This site on RlmB, a 23S rRNA (guanosine(2251)-2'-O)-methyltransferase from Bacillota, posed a problem of mixed chemistry. Aromatic rings and prolines lay among acidic and basic side chains, so a binder had to cover nonpolar surface without stranding charges away from water.

Target sequence: MKERQAGKYGRSRDGRPAGYGSGYGYREEDLRRDQEAVFDDGAEKIFGRNPVIAALRGSREVEHIYIARGSEGSAKQIAGMAKDSGVPLDFVDREVINAMARGERHQGVAARVSEYSYSTIQDVFKRAEESGEDPFVIVLDEISDPHNLGAVIRTAECAGAHGVIIPKRRACGLTGVAAKASAGAIESVPVVRVTNISRTLDELKELGLWIAACDMGGQLYYKADLSGPLAVVIGSEGSGISKLVKDKCDFTVSMPLKGKVNSLNASNAAAVIMYEVRRRRDMLDE

Starting minibinder, 64 residues: MSFEERMELYRQGRRFMESLSEDERERLYDAWRRARRRNGVSRPEWLADAFRSGDLPPVLRRPR

This is the structural model for those sequences.
């Protein structure tokens, strides 16, 4: 009796059972990732395996790597480099990369890169030292709109905040759109890009900062203790602050909402908090 | 006090607070709230000063 063709059915043409980067079982999340990848936010892109490897090795800020599903060879090297460097990576349909490249040869690999250099937490502390004030930092958890990012950076510059922290994944980076929205503030306010917001909050606590979550269910912002070295976490309008990030916060501050709309735009919420901190610091001087 | 000296006090006060149990932390917070009402002192400043002076409630000190 012959065995049913389970072995033939269970063996893919490439050896292992299908599922590893083959594209089989295209899901709704794959569609969402593909759609997000083709969105034109004004970011500079580079294409090809060697150019992307060179960018990852150089001082160029690589914001996101895209690899066509089913790629082999140096694409696997690039995936390893991205993981080692904490650079966000997505596997997308080759047609997504075709659309990005608009006829340029890409070898199944694309990268978004930044024209702008990111700063370090030490740069934030240096700015605070130069101002003679305790550190004050805004932490953005999952802000994806570059207009909002630019507006926060602009307000941070005006209000004398010492830095803005953003994550590498599920958020926009410093792009031409964000830079334009910042009205030049991107050149003076340290913007720190981190792999893991939760871990970064732990680091800020070790450095002496207290962490306030701007979210519902907290103390009204004008009654809370916002003095001293402070980080304020702002979340997305839709999802708010993620649970992992919220668990790292020391306390929660809230805005009174008198109307029927249940949230403020994230950049507006950040502006209110930044100027409350500014008001208090200016009153301490006099 | 220099910026670095001030930040070192904040770091030390933060580390001390992190070493406390949740119940000890709540008692420390209540002590700060009473001090704040009298003097307007912020929590980070109060904690830094209390650590530097060593004047903490006995229940909040590490036994041994």
């Amino acid at each position: 009796m012959k065995e049913r063709q389970a072995g033939k059915y269970g063996r893919s043409r490439d050896g292992r059972p299908a599922g590893y980067g083959s594209g089989y079982g295209y899901r709704e999340e794959d569609l969402r990732r593909d759609q997000e990848a083709v969105f034109d936010d004004g970011a500079e892109k580079i294409f090809g395996r060697n150019p992307v490897i060179a960018a990852l090795r150089g001082s160029r800020e690589v914001e996101h790597i895209y690899i066509a599903r089913g790629s082999e060879g140096s694409a696997k090297q690039i995936a390893g480099m991205a993981k080692d460097s904490g650079v966000p990576l997505d596997f997308v349909d080759r047609e997504v990369i075709n659309a990005m490249a608009r006829g340029e040869r890409h070898q199944g690999v694309a990268a978004r890169v930044s024209e702008y250099s990111y700063s370090t937490i030490q740069d934030v502390f240096k700015r605070a030292e130069e101002s003679g004030e305790d550190p004050f930092v805004i932490v953005l958890d999952e802000i994806s709109d570059p207009h909002n990012l630019g507006a926060v950076i602009r307000t941070a510059e005006c209000a004398g905040a010492h830095g803005v922290i953003i994550p590498k994944r599920r958020a926009c980076g410093l792009t031409g759109v964000a830079a334009k929205a910042s009205a030049g503030a991107i050149e003076s306010v340290p913007v720190v890009r981190v792999t893991n917001i939760s871990r970064t909050l732990d680091e800020l606590k070790e450095l002496g900062l207290w962490i306030a979550a701007c979210d519902m269910g907290g103390q009204l912002y004008y009654k809370a203790d916002l003095s001293g070295p402070l980080a304020v976490v702002i979340g997305s309008e839709g999802s708010g602050i993620s649970k992992l990030v919220k668990d790292k916060c020391d306390f929660t501050v809230s805005m009174p909402l008198k109307g029927k709309v249940n949230s403020l735009n994230a950049s507006n919420a950040a502006a209110v908090i930044m100027y409350e901190v500014r008001r208090r610091r200016d009153m301490l001087d006099e | 006090m220099s910026f670095e000296e001030r930040m070192e006090l904040y770091r030390q006060g933060r580390r001390f607070m992190e070493s406390l149990s949740e119940d000890e932390r709540e008692r420390l917070y209540d002590a700060w709230r009473r001090a704040r009402r009298r003097n307007g002192v912020s929590r980070p400043e109060w904690l830094a000063d209390a650590f530097r002076s060593g004047d903490l409630p006995p229940v909040l000190r590490r036994p041994r």

All structures and binding outcomes here were computed predictions, not measurements.

At the start, the binder's first helix laid Phe3 and Met7 against a patch around target Phe125 and Pro135. Its Arg6 formed a salt bridge with target Asp134, and its Arg14 another with target Asp250. Binder Met17, Arg43 and Pro44 gathered around target Trp210.

## Mutant 1

Arg11Ala and Tyr29Phe, compared with the starting design, produced tighter predicted binding. In the first helix, Arg11 had rested on target Glu206 and Leu207, which alanine only grazed. In the second, Tyr29 had lacked a steady partner, whereas phenylalanine met target Trp210, perhaps settling more easily without the hydroxyl. Binder Glu18 also ceased to sit near the like charge of target Asp250. Neither swap could be credited alone, and both were carried forward.

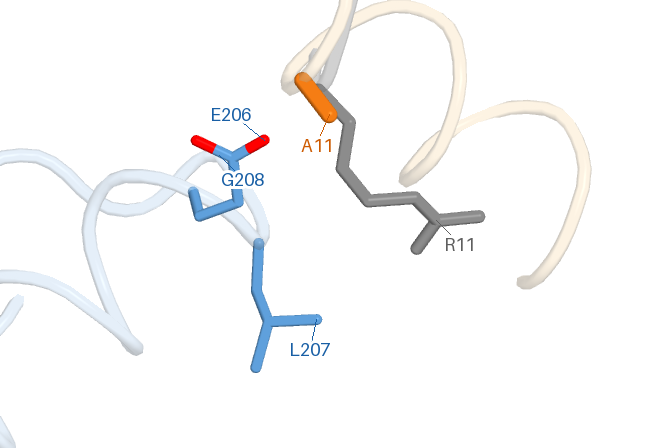
Arg11Ala beside target Glu206, Leu207 and Gly208, with the old side chain gray, the new one orange and target residues blue. Only one of the repeated predictions is pictured each time, with dashes for its possible hydrogen bonds; the text follows the consensus of the predictions, so the two can differ.

## Mutant 2

For the Tyr10Lys and Trp32Tyr mutant, predicted affinity fell sharply relative to the best design so far. Tyr10, in the first helix, had hydrogen-bonded to target Asp134 and leaned on target Pro229, while Trp32, in the second, had covered target Asp225. The mutant could not be placed reliably, so the loss of ring surface was only a possible cause. Both swaps were dropped.

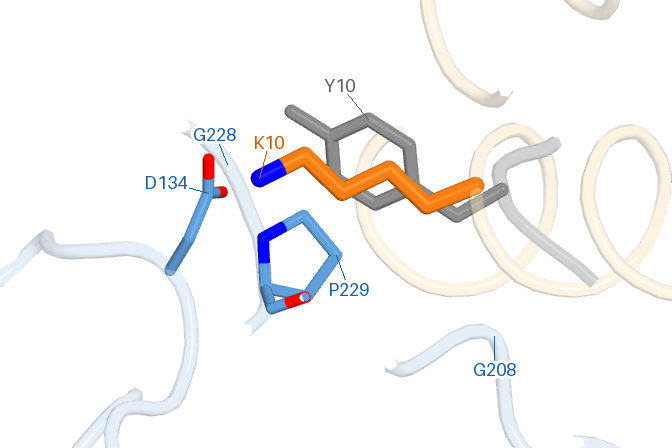
Tyr10Lys laid onto the earlier design's pose, with target Asp134, Gly208, Gly228 and Pro229.

## Mutant 3

Met17Ala and Glu45Ser were evaluated next, and gave a looser predicted binder than the best design so far. Alanine in the first helix still reached target Trp210, and position 45 in the third had no lasting contact either way. The pose shifted, however: binder Arg14 moved onto Trp210, binder Phe29 and Arg43 left it, and Arg43 lost its backbone hydrogen bond to target Asp225. Methionine's bulk may have supported the old arrangement. Neither swap was kept.

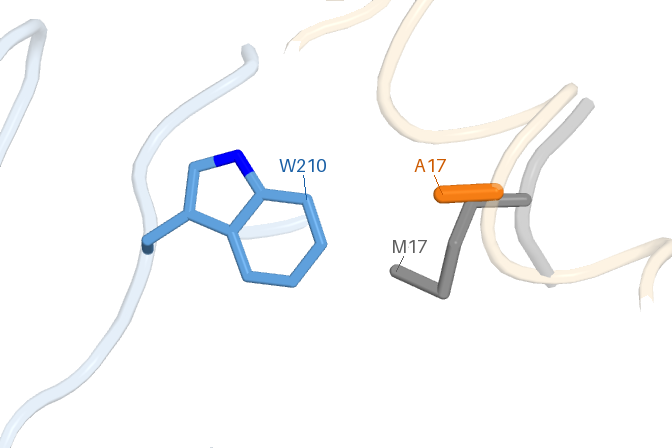
Met17Ala beside target Trp210.

## Mutant 4

With Phe3Met and Leu47Lys applied, binding was predicted to be greatly reduced. Phe3 had nestled among target Phe125, Ala128, Glu129 and Pro135, and Leu47, in the third helix, had touched target Trp210. No dependable pose emerged. A flexible chain may have replaced the ring poorly, and lysine may have brought charge into a nonpolar contact. The pair was discarded.

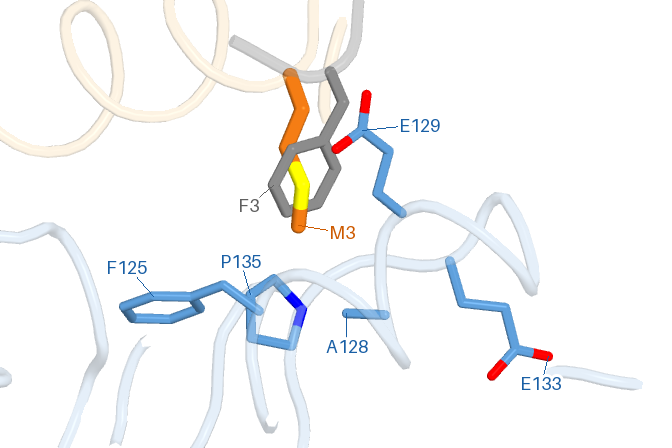
Phe3Met with target Phe125, Ala128, Glu129, Glu133 and Pro135.

## Mutant 5

In comparison to the best design so far, the binder carrying Phe29Arg and Leu47Tyr showed a loss of predicted affinity. Both old side chains had lain against target Trp210, and neither replacement found a steady partner. Binder Pro44 also left target Trp210 and Pro229. This suggested that the indole preferred nonpolar neighbors at these positions, and the swaps were set aside.

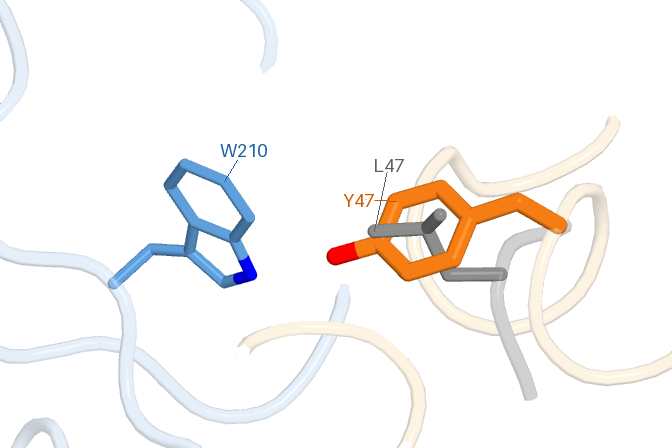
Leu47Tyr beside target Trp210.

## Mutant 6

The Tyr10Gln and Trp32Arg mutant's modelled grip was far looser than before. Flexible polar chains replaced the rings that had covered target Asp134, Pro229 and Asp225, and the binder's placement became uncertain. As in mutant 2, the two positions changed together, so their costs could not be separated. Both rings were retained.

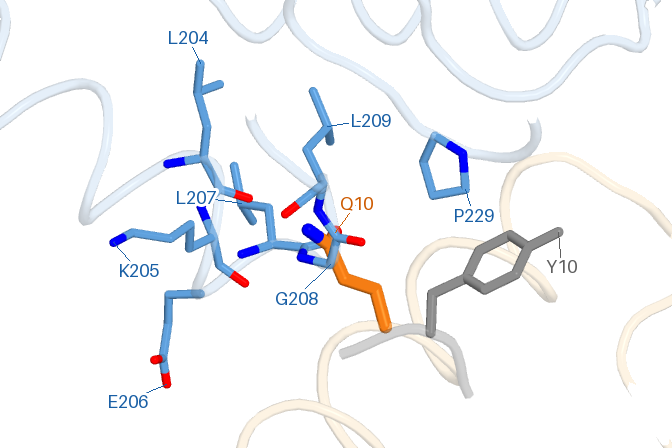
Tyr10Gln laid onto the earlier design's pose, with target Leu204 through Leu209 and Pro229.

## Mutant 7

Pro44Ala and Arg52Leu, both in the third helix, produced tighter predicted binding than the best design so far. Alanine kept proline's contact with target Pro229 but gave up target Trp210, while position 52 stayed unengaged. Binder Arg14, Arg36 and Arg43 gained packing against target Trp210, Asp225 and Phe251, respectively. Removing the rigid proline may have let the helices settle, though leucine could have contributed indirectly. Both swaps were carried forward.

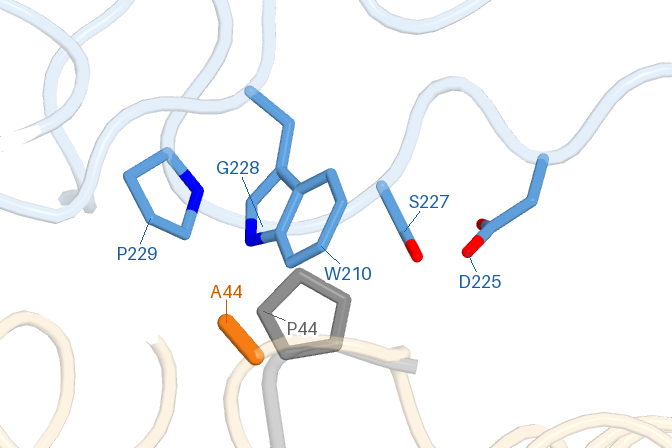
Pro44Ala with target Trp210, Asp225, Ser227, Gly228 and Pro229.

## Mutant 8

For the Phe3Leu and Gly40Asn mutant, computed affinity fell steeply against the best design so far. Gly40 had sat in a loop without steady target contact, and the mutant had no trustworthy pose. Leucine, like methionine, may have failed to match a flat ring against target Phe125 and Pro135, although the loop could also have needed glycine's flexibility. Neither swap was kept.

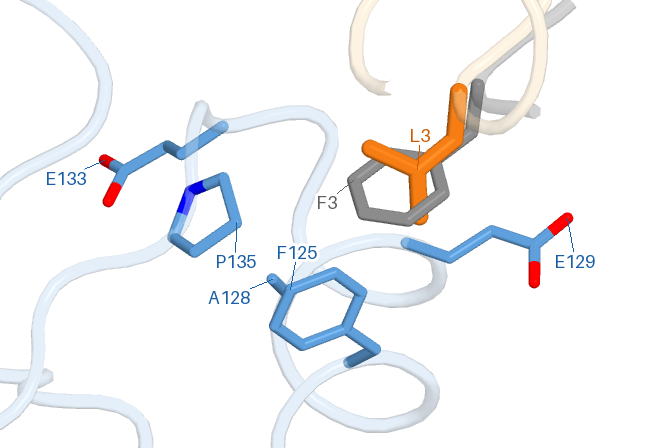
Phe3Leu laid onto the earlier design's pose, with target Phe125, Ala128, Glu129, Glu133 and Pro135.

## Mutant 9

Tyr10His and Trp32Asn were evaluated together, giving a much looser predicted binder than the best design so far. Histidine touched target Gly208 and Pro229 but no longer Asp134, and asparagine merely brushed target Asp225. Binder Ser42 and Ala44 lost their contacts with target Ser227 and Pro229. The smaller side chains probably filled the interface less well, and both were dropped.

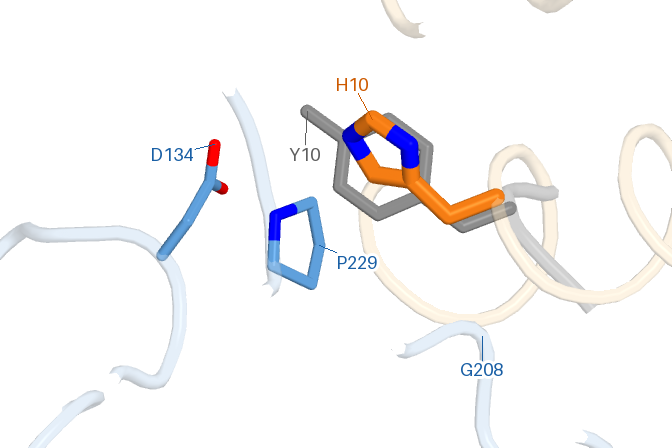
Tyr10His with target Asp134, Gly208 and Pro229.

## Mutant 10

With Arg36Lys and Arg43Met applied, predicted binding was roughly maintained. In the second helix, lysine only skimmed target Lys223 and Asp225, but escaped arginine's closeness to target Arg280. In the third, methionine held target Trp210 and lost target Phe251. Binder Leu47 left Trp210, while binder Glu45 hydrogen-bonded to target Ser227 and approached the like charge of target Asp134. Gains and losses seemingly cancelled, and the swaps were not adopted.

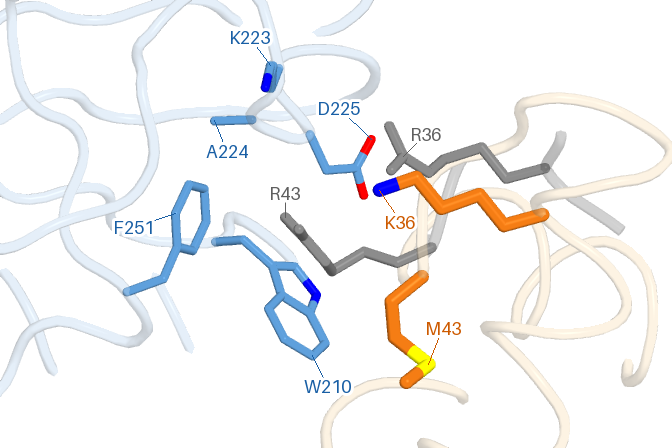
Arg36Lys and Arg43Met with target Trp210, Lys223, Ala224, Asp225 and Phe251.

## Mutant 11

Compared with the best design so far, the binder carrying Tyr10Trp and Ala44Ser showed a loss of computed affinity. Tryptophan preserved the hydrogen bond to target Asp134 and the contact with target Pro229, but no longer packed against the aspartate. Serine scarcely reached Pro229, perhaps because a hydroxyl suited that ring poorly, and binder Ser42 left target Ser227. Both swaps were discarded.

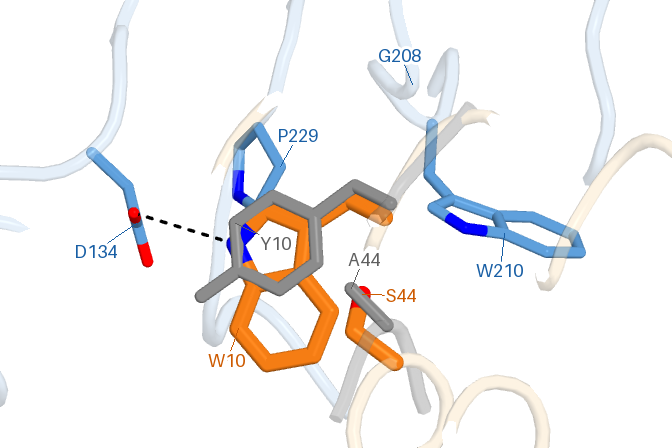
Tyr10Trp and Ala44Ser with target Asp134, Gly208, Trp210 and Pro229.

## Mutant 12

The Gly13Ala and Trp46Tyr mutant's predicted grip was tighter than before. Neither position, in the first and third helices, steadily touched the target before or after. Binder Met7 gained target Pro229, while binder Tyr10 lost target Asp134 and binder Ser42 lost target Ser227. These contacts did not explain the gain, though alanine may have steadied the helix. Both swaps were carried forward.

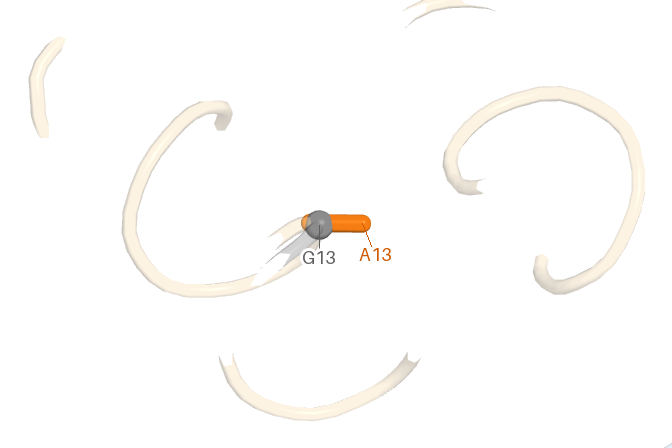
Gly13Ala, with no target residue close enough to draw.

## Mutant 13

Asp23Glu and Ala31Ser produced predicted binding about equivalent to that of the best design so far. Both positions lay in the second helix, without steady target contact in either form, which probably explained the tolerance. Neither swap was kept.

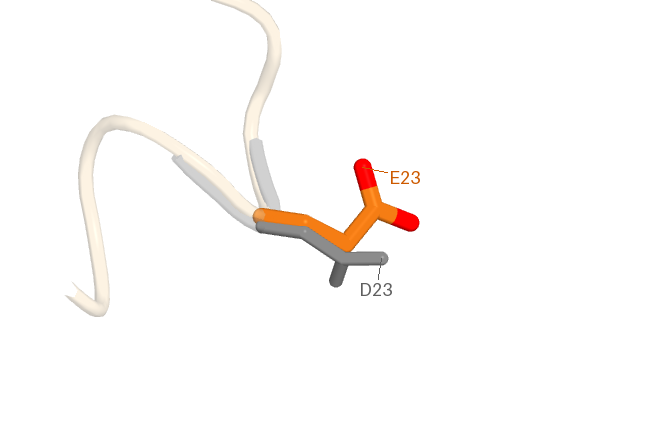
Asp23Glu, with no target residue near enough to show.

## Mutant 14

For the Ser19Ala and Ala31Ser mutant, predicted affinity stayed about level with the best design so far. A hydroxyl left the first helix and another joined the second, with neither position engaging the target. The swaps were not adopted.

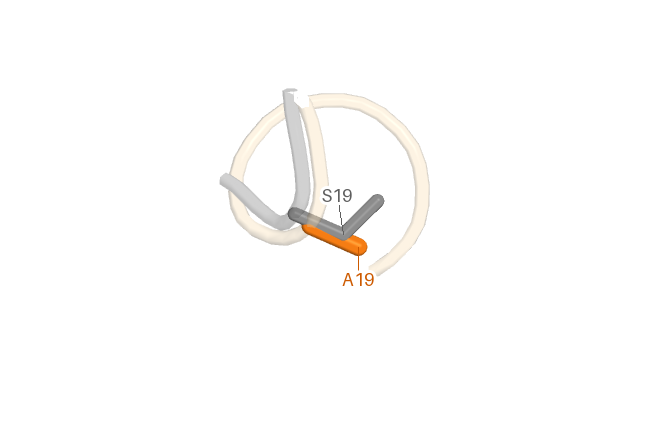
Ser19Ala, with no target residue within drawing range.

## Mutant 15

Tyr10Ile and Ser42Asp were evaluated, and gave a far looser predicted binder than the best design so far. Isoleucine kept tyrosine's contact with target Pro229 and added target Gly208. In the loop, aspartate pressed on target Ser227, which serine had only brushed. Binder Arg43 gained hydrogen bonds to the target backbone, while binder Arg14 left target Trp210. The contacts did not account for so large a loss, and both swaps were dropped.

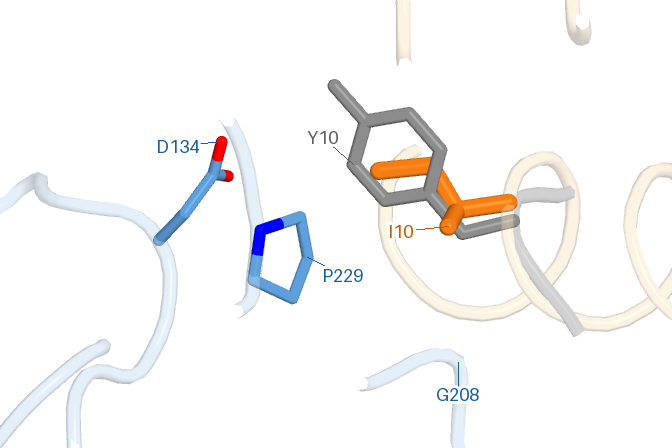
Tyr10Ile with target Asp134, Gly208 and Pro229.

## The resulting design

Mutant 12 was the best overall, predicted to bind far better than the start. It carried Arg11Ala, Gly13Ala, Tyr29Phe, Pro44Ala, Trp46Tyr and Arg52Leu.

Final sequence: MSFEERMELYAQARRFMESLSEDERERLFDAWRRARRRNGVSRAEYLADAFLSGDLPPVLRRPR

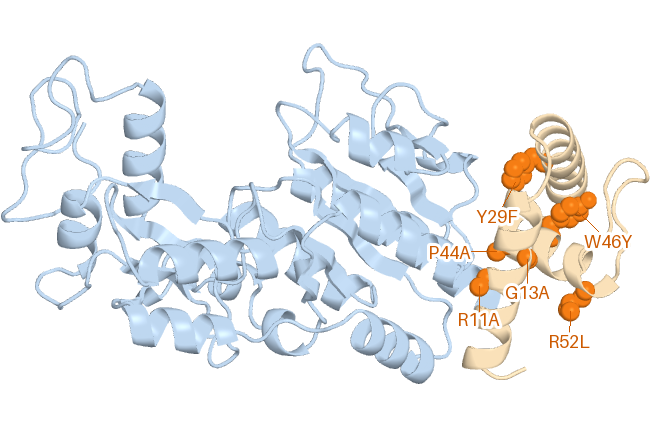
The final complex, with the target pale blue, the binder pale orange and side chains that differ from the start as orange spheres.

The predictions favored an aromatic binder Phe3, alongside Met7, on the target's Phe125 and Pro135 patch, and nonpolar binder Met17, Phe29 and Leu47 around target Trp210. They also favored the rings of binder Tyr10 on target Pro229 and binder Trp32 on target Asp225, although tyrosine's hydrogen bond appeared dispensable. Binder Arg6 and Arg14, never swapped, supplied salt bridges to target Asp134 and Asp250. Binder Arg36 and Arg43 lay against target Asp225 but tolerated other long side chains, and alanines at binder positions 11, 13 and 44 each accompanied a gain.

The predictions disfavored replacing binder Phe3, Tyr10 or Trp32, shortening Met17, or putting polar groups at positions 29 and 47. Because swaps always came in pairs, each single-position preference remained an inference.